User: The target is a C-type cytochrome from Bdellovibrionales.

Target sequence: MKNSFLSTTTLMLLFLTVAQLAPCQSQIIAEATSNLVITCAGCHGTEGISNNPLWPNLAGQKKEYLSKQLLAFKNQDRKDPLMNPIASSLNEKDIELIAEHFSKKKE

Starting binder sequence: SDEDIYNKLITQELKRMMKEVKELASDDDDATRKFLNMQEAMLRAAEAAPGSEQQPQIYAAIRKSLEEQLEKLKNQ

Predicted structure:
């Protein structure tokens, strides 16, 4: 019992220290999302609510619709002189991260 | 005109901020490089846009994004 208890406590402490030394996959995804979202938020708001009547809200829009629209801007199937060059910089993973982020925002 | 002088000054400041972001980022920071490419695309679109009301709002959006990115990089 003493050896088993000490071994369990030592494993728990090692597990906690290793987790603090390396970012987990969710932190890496959140960091990548943060860099992309900072650009979007400049026009669409940090919460996806735009205070500019020229720029739509993104908050709460369906993930699949946001992805479809970003792809349409990127491919120039939907034309806008501002969104086309912005979207051309995005790959499919970037579009997925942006769409997921804003689809979860409260309207 | 006073508006032309203001636009030149804000554009120069935005480009200075972009250079500072680039200098603070590590050479292999692909996310920051993509961020800068998007800001440059927005700046060029604003410079090409004829509408004066939208242009200063785009400049303000770029500035806000650059300020947030600089704050983030300085805290790393």
């Amino acid at each position: 019992m003493k050896n088993s208890f000490l071994s369990t406590t030592t494993l728990m402490l090692l597990f906690l220290t290793v987790a603090q030394l390396a970012p987990c996959q969710s932190q890496i995804i959140a960091e990548a999302t943060s860099n992309l979202v900072i650009t979007c938020a400049g026009c669409h708001g940090t919460e996806g609510i735009s205070n500019n009547p020229l720029w739509p809200n993104l908050a709460g829009q369906k993930k699949e619709y946001l992805s479809k629209q970003l792809l349409a801007f990127k491919n120039q199937d939907r034309k806008d002189p501002l969104m086309n060059p912005i979207a051309s910089s995005l790959n499919e993973k970037d579009i997925e991260l942006i769409a997921e982020h804003f689809s979860k925002k409260k309207e | 005109s006073d508006e032309d002088i203001y636009n030149k000054l804000i554009t120069q400041e935005l480009k200075r901020m972009m250079k500072e972001v680039k200098e603070l980022a590590s050479d292999d920071d692909d996310a920051t490089r993509k961020f800068l490419n998007m800001q440059e695309a927005m700046l060029r679109a604003a410079e090409a846009a004829p509408g004066s009301e939208q242009q200063p709002q785009i400049y303000a959006a770029i500035r806000k994004s650059l300020e947030e990115q600089l704050e983030k990089l300085k805290n790393q």

Expert: All structures and binding effects discussed here are computed predictions, not experimental measurements.

User: The first round is S65E/K72R, both in the binder's helix 3. What happens?

Expert: The pair is predicted to weaken binding greatly, so the starting sequence remains the working design. Binder S65 hydrogen-bonds to the backbone of target I38, and binder K72 to target N35. The variant cannot be placed on the target with confidence. A longer, charged glutamate may not fit where serine reaches the backbone, though arginine could also be responsible.

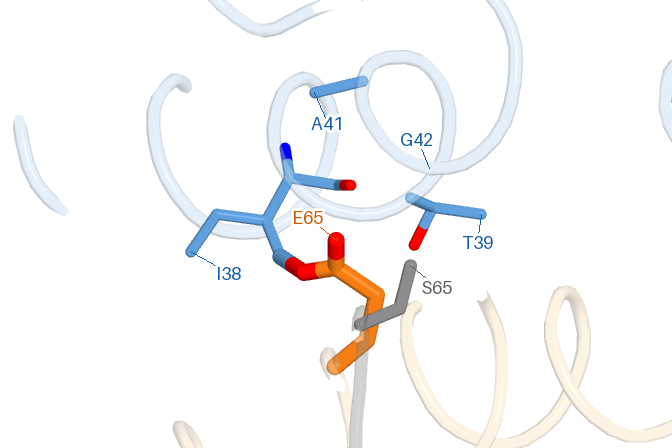
Binder S65E is shown near target I38, T39 and G42, with the old side chain gray, the new one orange and target residues blue. Each close-up shows one of several predicted models, with close polar atoms joined by dashes; a bond that most other predictions lack is treated as absent in the text.

User: What about Q54K/Q76Y?

Expert: This is predicted to be harmful and is set aside. In helix 3, binder K54 rests against target L54 just as glutamine does, while Y76 gives up glutamine's faint contact with target E31. Binder Q57 also reaches target L54. A charge beside a leucine may be unfavorable, but the two substitutions are not tested separately.

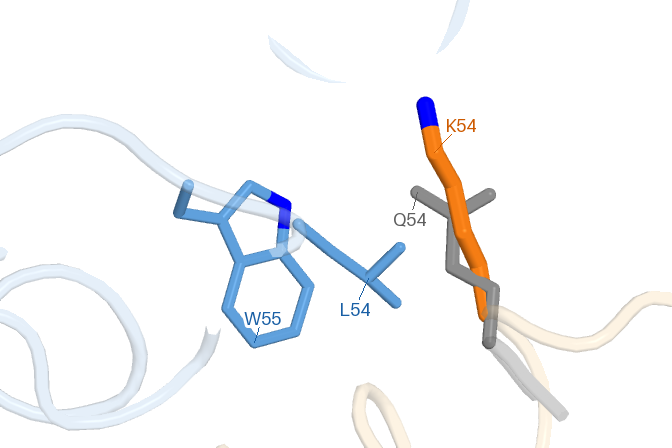
Binder Q54K is shown with target L54 and W55.

User: How does A31N, in a binder loop, fare?

Expert: Predicted binding is essentially unchanged, and the working design keeps alanine. Asparagine retains the contact with target N35 and extends to target A32. Binder M38 also meets target L36, and binder Q69 hydrogen-bonds to target N35. These additions bring no clear benefit, so more contact does not automatically mean a better design.

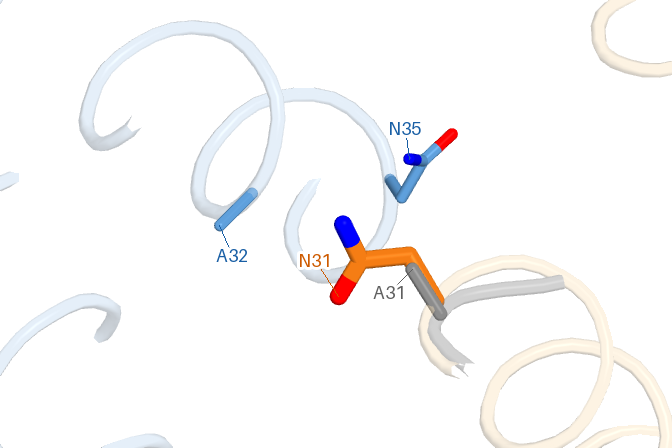
Binder A31N is shown with target A32 and N35.

User: And K34A, in helix 2?

Expert: It is predicted to weaken binding, so lysine stays. Binder K34 lies against target D94 and forms a salt bridge with it, whereas alanine only grazes target L36. Binder I58 also loses target W55, although binder F35, M38 and Q69 gain contacts around target N35 and L36. Alanine probably offers too little to replace what lysine provides.

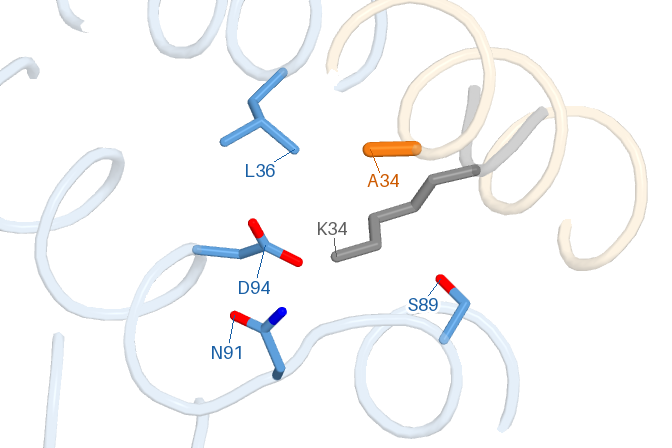
Binder K34A is shown with target L36, S89 and D94.

User: Back at binder position 31, what does A31L do?

Expert: Leucine is predicted to strengthen binding and enters the working design. Where alanine meets only target N35, leucine spreads across target E31, A32 and N35. The hydrogen bond to target N35 passes from binder K72 to Q69. Since the similarly sized asparagine makes no difference, the gain plausibly comes from nonpolar surface covering this stretch of target helix.

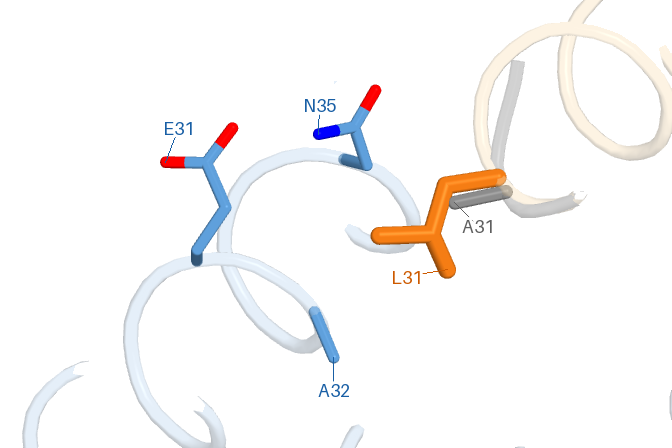
Binder A31L is shown with target E31, A32 and N35.

User: What comes of M38F/E68R?

Expert: Together they are predicted to be very harmful and are dropped. In the working design, binder M38 in helix 2 sits against target T39, and binder E68 in helix 3 against target I38. The variant has no reliable bound arrangement. A rigid ring may fit poorly where flexible methionine lies, or the charge reversal may be costly; this round cannot tell which.

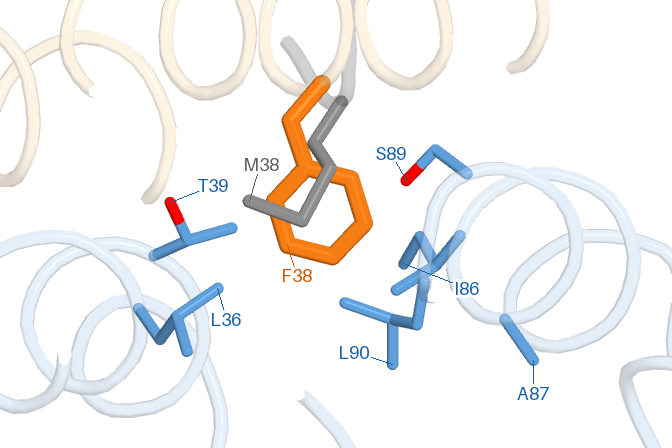
Binder M38F is shown with target L36, T39, I86 and L90.

User: How about T32M/K34T, both in helix 2?

Expert: The combination is predicted to be helpful and is carried forward. Binder M32, like the threonine before it, only brushes target N35. Binder T34 gives up the salt bridge and lightly touches target L36, S89, L90 and D94. Meanwhile binder M38 gains target I86 and L90, and binder L31 loses target N35.

The salt bridge is therefore dispensable in this combination, despite the K34A result. Better burial of binder M38 may compensate, though neither substitution can take the credit alone.

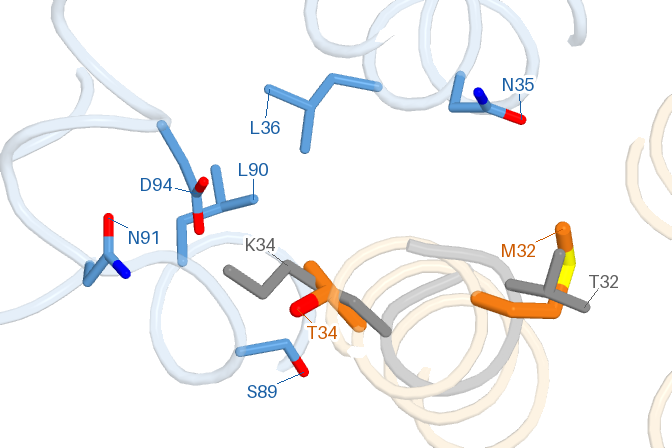
Binder K34T and T32M are shown with target N35, L36, L90 and D94.

User: What is the result of F35P/P50K/Q54I?

Expert: These are predicted to strengthen binding, and all three join the working design. In helix 2, binder P35 lies against target N35 and L36, rather than against target I38 as phenylalanine does. Binder I54 adds target W55 to the existing L54 contact, a sensible nonpolar match. Binder loop position 50 has no lasting target contact with either residue.

Nearby, binder L31 meets target E31 and makes a backbone hydrogen bond to target N35, while binder M32 settles against that asparagine. Binder Q39 loses its hydrogen bond to target T39, and binder M42 loses target L82. Proline often disrupts helices, but may be tolerated this near the start of one. The individual contributions remain unknown.

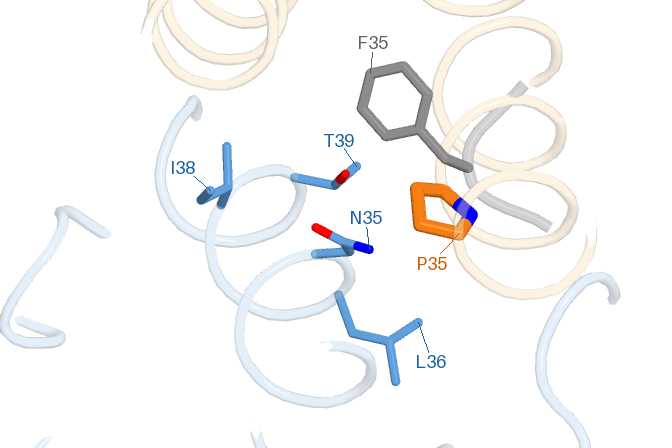
Binder F35P is shown with target N35, L36 and I38.

User: What happens with E68D/K72T in helix 3?

Expert: The predicted effect is harmful, and neither is kept. In the working design, binder E68 rests on target I38, while binder K72 forms a salt bridge with target E31 and hydrogen-bonds to target S34 and N35. Both replacements merely skim target I38, probably because they are too short. Also lost are binder L31's hydrogen bond to target N35, binder S65's to the target G42 backbone, and binder A61's contact with target W55.

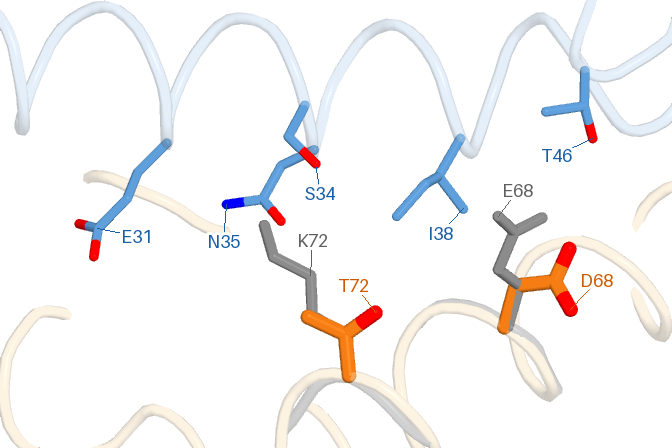
Binder K72T and E68D are shown with target E31, S34, N35 and I38.

User: And M42L/I58E?

Expert: Binding is predicted to weaken sharply, so the working design stands. Binder M42 in helix 2 contacts target I86, and binder I58 in helix 3 contacts target L82. After the substitutions, no dependable complex emerges. Putting a carboxylate against this hydrophobic patch is the likelier problem, although branched leucine might also fit less well than methionine.

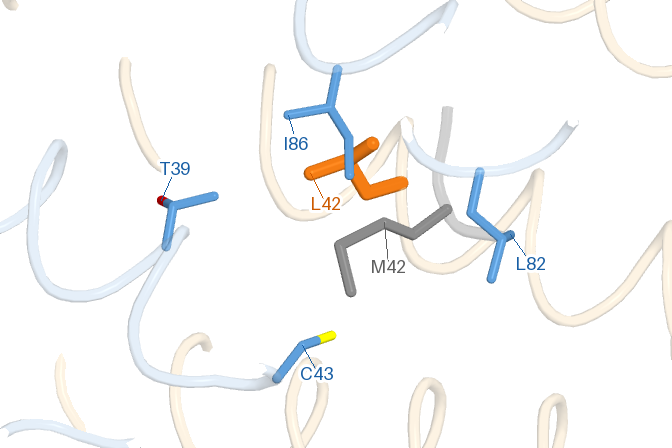
Binder M42L is shown with target T39, L82 and I86.

User: What does Q39Y do in helix 2?

Expert: Tyrosine is predicted to be helpful and becomes part of the working design. Glutamine at this stage simply rests against target T39; tyrosine both rests against it and hydrogen-bonds to it. Binder Q69 gains a hydrogen bond to the target N35 backbone, while binder S65 loses those to the backbones of target T39 and G42. A ring with a hydroxyl seems well matched to threonine, which is itself partly nonpolar and partly polar.

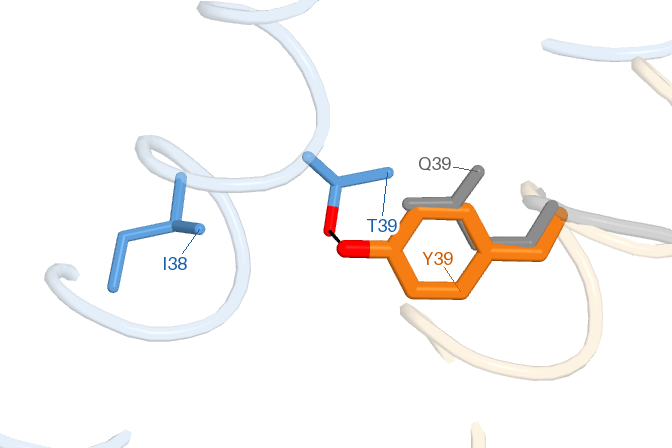
Binder Q39Y is shown with target I38 and T39.

User: How does A61L, in helix 3, turn out?

Expert: This single substitution is predicted to weaken binding severely and is discarded. Leucine touches the same target residues as alanine, G42, C43 and W55, but binder Q57 loses target W55. The contacts alone hardly explain so large an effect. Target glycine lets the binder helix approach closely, so a bigger side chain probably crowds the site.

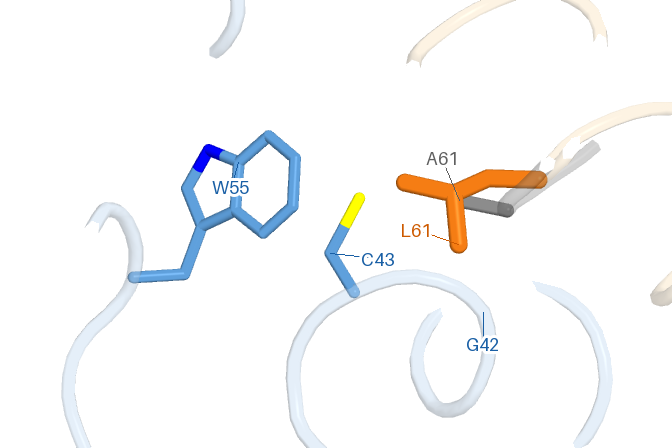
Binder A61L is shown with target G42, C43 and W55.

User: What about Y39A?

Expert: Alanine here is predicted to be harmful, so tyrosine stays. The hydrogen bond and close fit between binder Y39 and target T39 shrink to a faint touch, and binder Q69 also loses its hydrogen bond to that threonine. With both glutamine and alanine faring worse, tyrosine's combination of bulk and hydrogen bonding appears to matter.

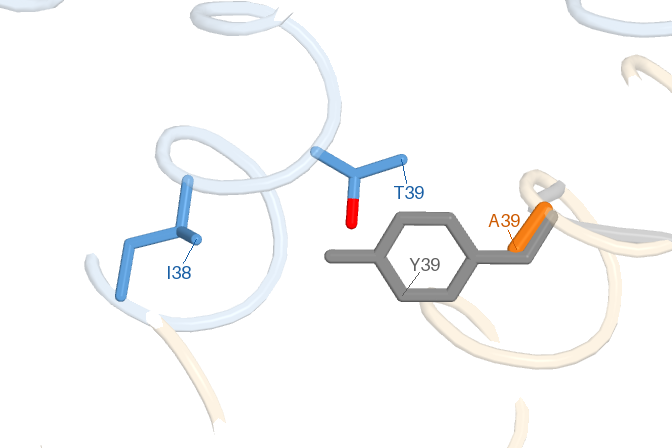
Binder Y39A is shown with target I38 and T39.

User: What is the effect of M32E/I54F/A61W?

Expert: The set is predicted to be strongly harmful and is not adopted. It replaces binder M32 against target N35, binder I54 against target L54 and W55, and binder A61 against target G42, C43 and W55. No convincing binding position is found for the variant. Given the A61L result, the still larger tryptophan is the main suspect, and little can be concluded about the other two substitutions.

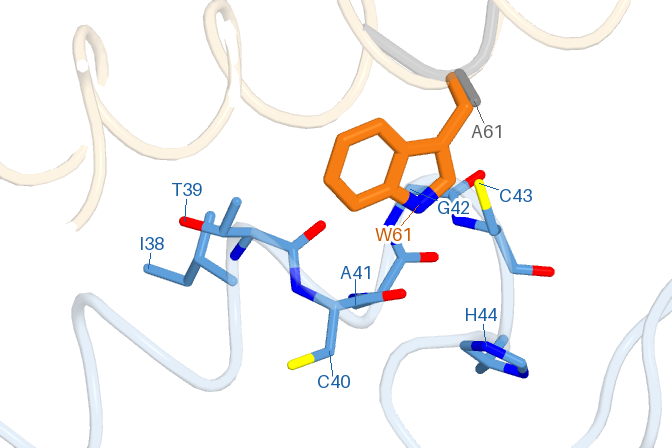
Binder A61W is shown near target G42, C43 and H44, with the variant overlaid on the working design's pose.

User: And M38E by itself?

Expert: It is predicted to weaken binding drastically, so methionine is retained. Binder M38 nestles among target T39, I86 and L90, whereas the glutamate variant cannot be confidently positioned. Burying a negative charge in these largely nonpolar surroundings would strip away its water without supplying a positive partner, which likely explains the loss.

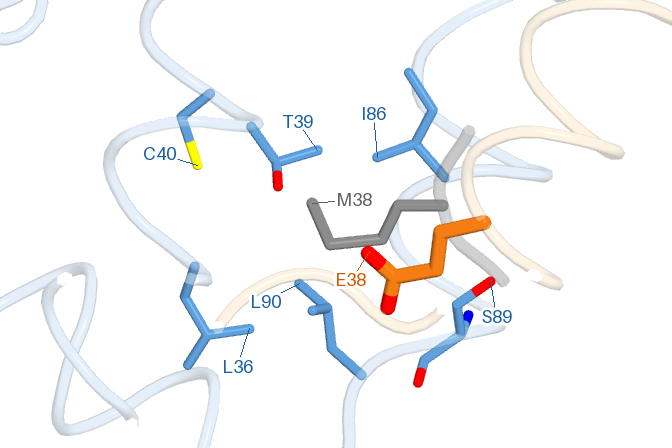
Binder M38E is shown near target T39, I86 and L90, with the variant overlaid on the working design's pose.

User: How does A45Q/A61V/K72L compare?

Expert: A large weakening of binding is predicted, leaving the working design unchanged. In helix 2, binder Q45 reaches target P81 and P85 as well as alanine's partner, target L82. Binder V61 keeps alanine's neighbors, but binder L72 cannot make lysine's hydrogen bonds to target S34 and N35, and only grazes them and target I38.

Binder T34 gains a hydrogen bond to target D94, while binder L31 loses its bond to target N35, binder A41 loses target I86, and binder Q57 loses target W55. That loss at W55 echoes A61L and suggests crowding again, though the blame cannot be assigned to valine alone.

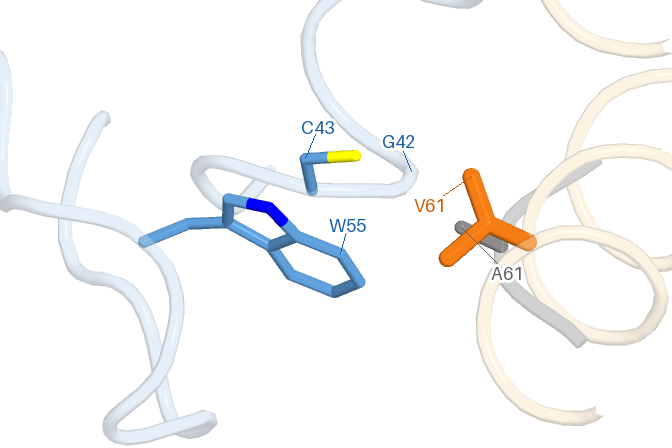
Binder A61V is shown with target G42, C43 and W55.

User: Which design is best overall?

Expert: It is the working design reached with Q39Y, carrying A31L/T32M/K34T/F35P/Q39Y/P50K/Q54I. It is predicted to bind much more strongly than the starting sequence, with a confidently modelled interface.

Final sequence: SDEDIYNKLITQELKRMMKEVKELASDDDDLMRTPLNMYEAMLRAAEAAKGSEIQPQIYAAIRKSLEEQLEKLKNQ

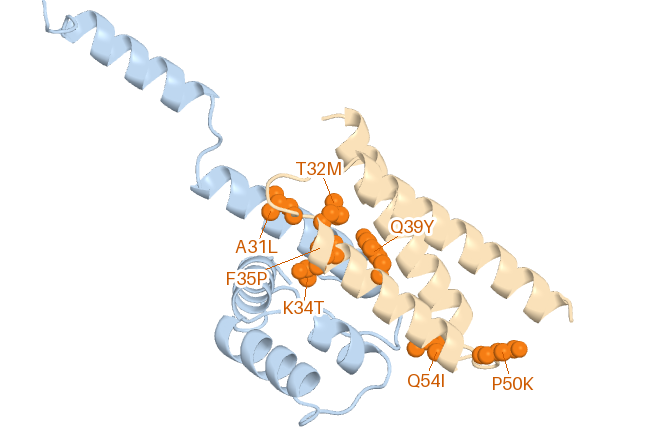
The final complex is shown with the target pale blue, the binder pale orange and side chains that differ from the start as orange spheres.

User: What does this target want from a binder?

Expert: The predictions favor a nonpolar center. Binder M38 fits among target T39, I86 and L90, while binder A41, M42, A45 and I58 cover the patch formed by target L82, P85 and I86. Binder I54 lies on target L54 and W55, and binder position 61 is best left as small as alanine against target G42 and C43.

Along the target helix from I28 to T39, they favor leucine at binder position 31 and tyrosine at 39, each supported by single substitutions. Binder M32, T34 and P35 also suit this region, but their support comes only from combinations. Polar side chains complete the interface: binder Q57 bonds to target N52, S65 to the target I38 backbone, Q69 to target N35 and T39, and the long K72 to target S34 and N35.

The clearest things to avoid are bulk at binder position 61, negative charge at 38, and trimming 34 or 39 to alanine. Less certainly, the predictions also disfavor glutamate at binder position 58 or 65 and shorter side chains at 68 and 72.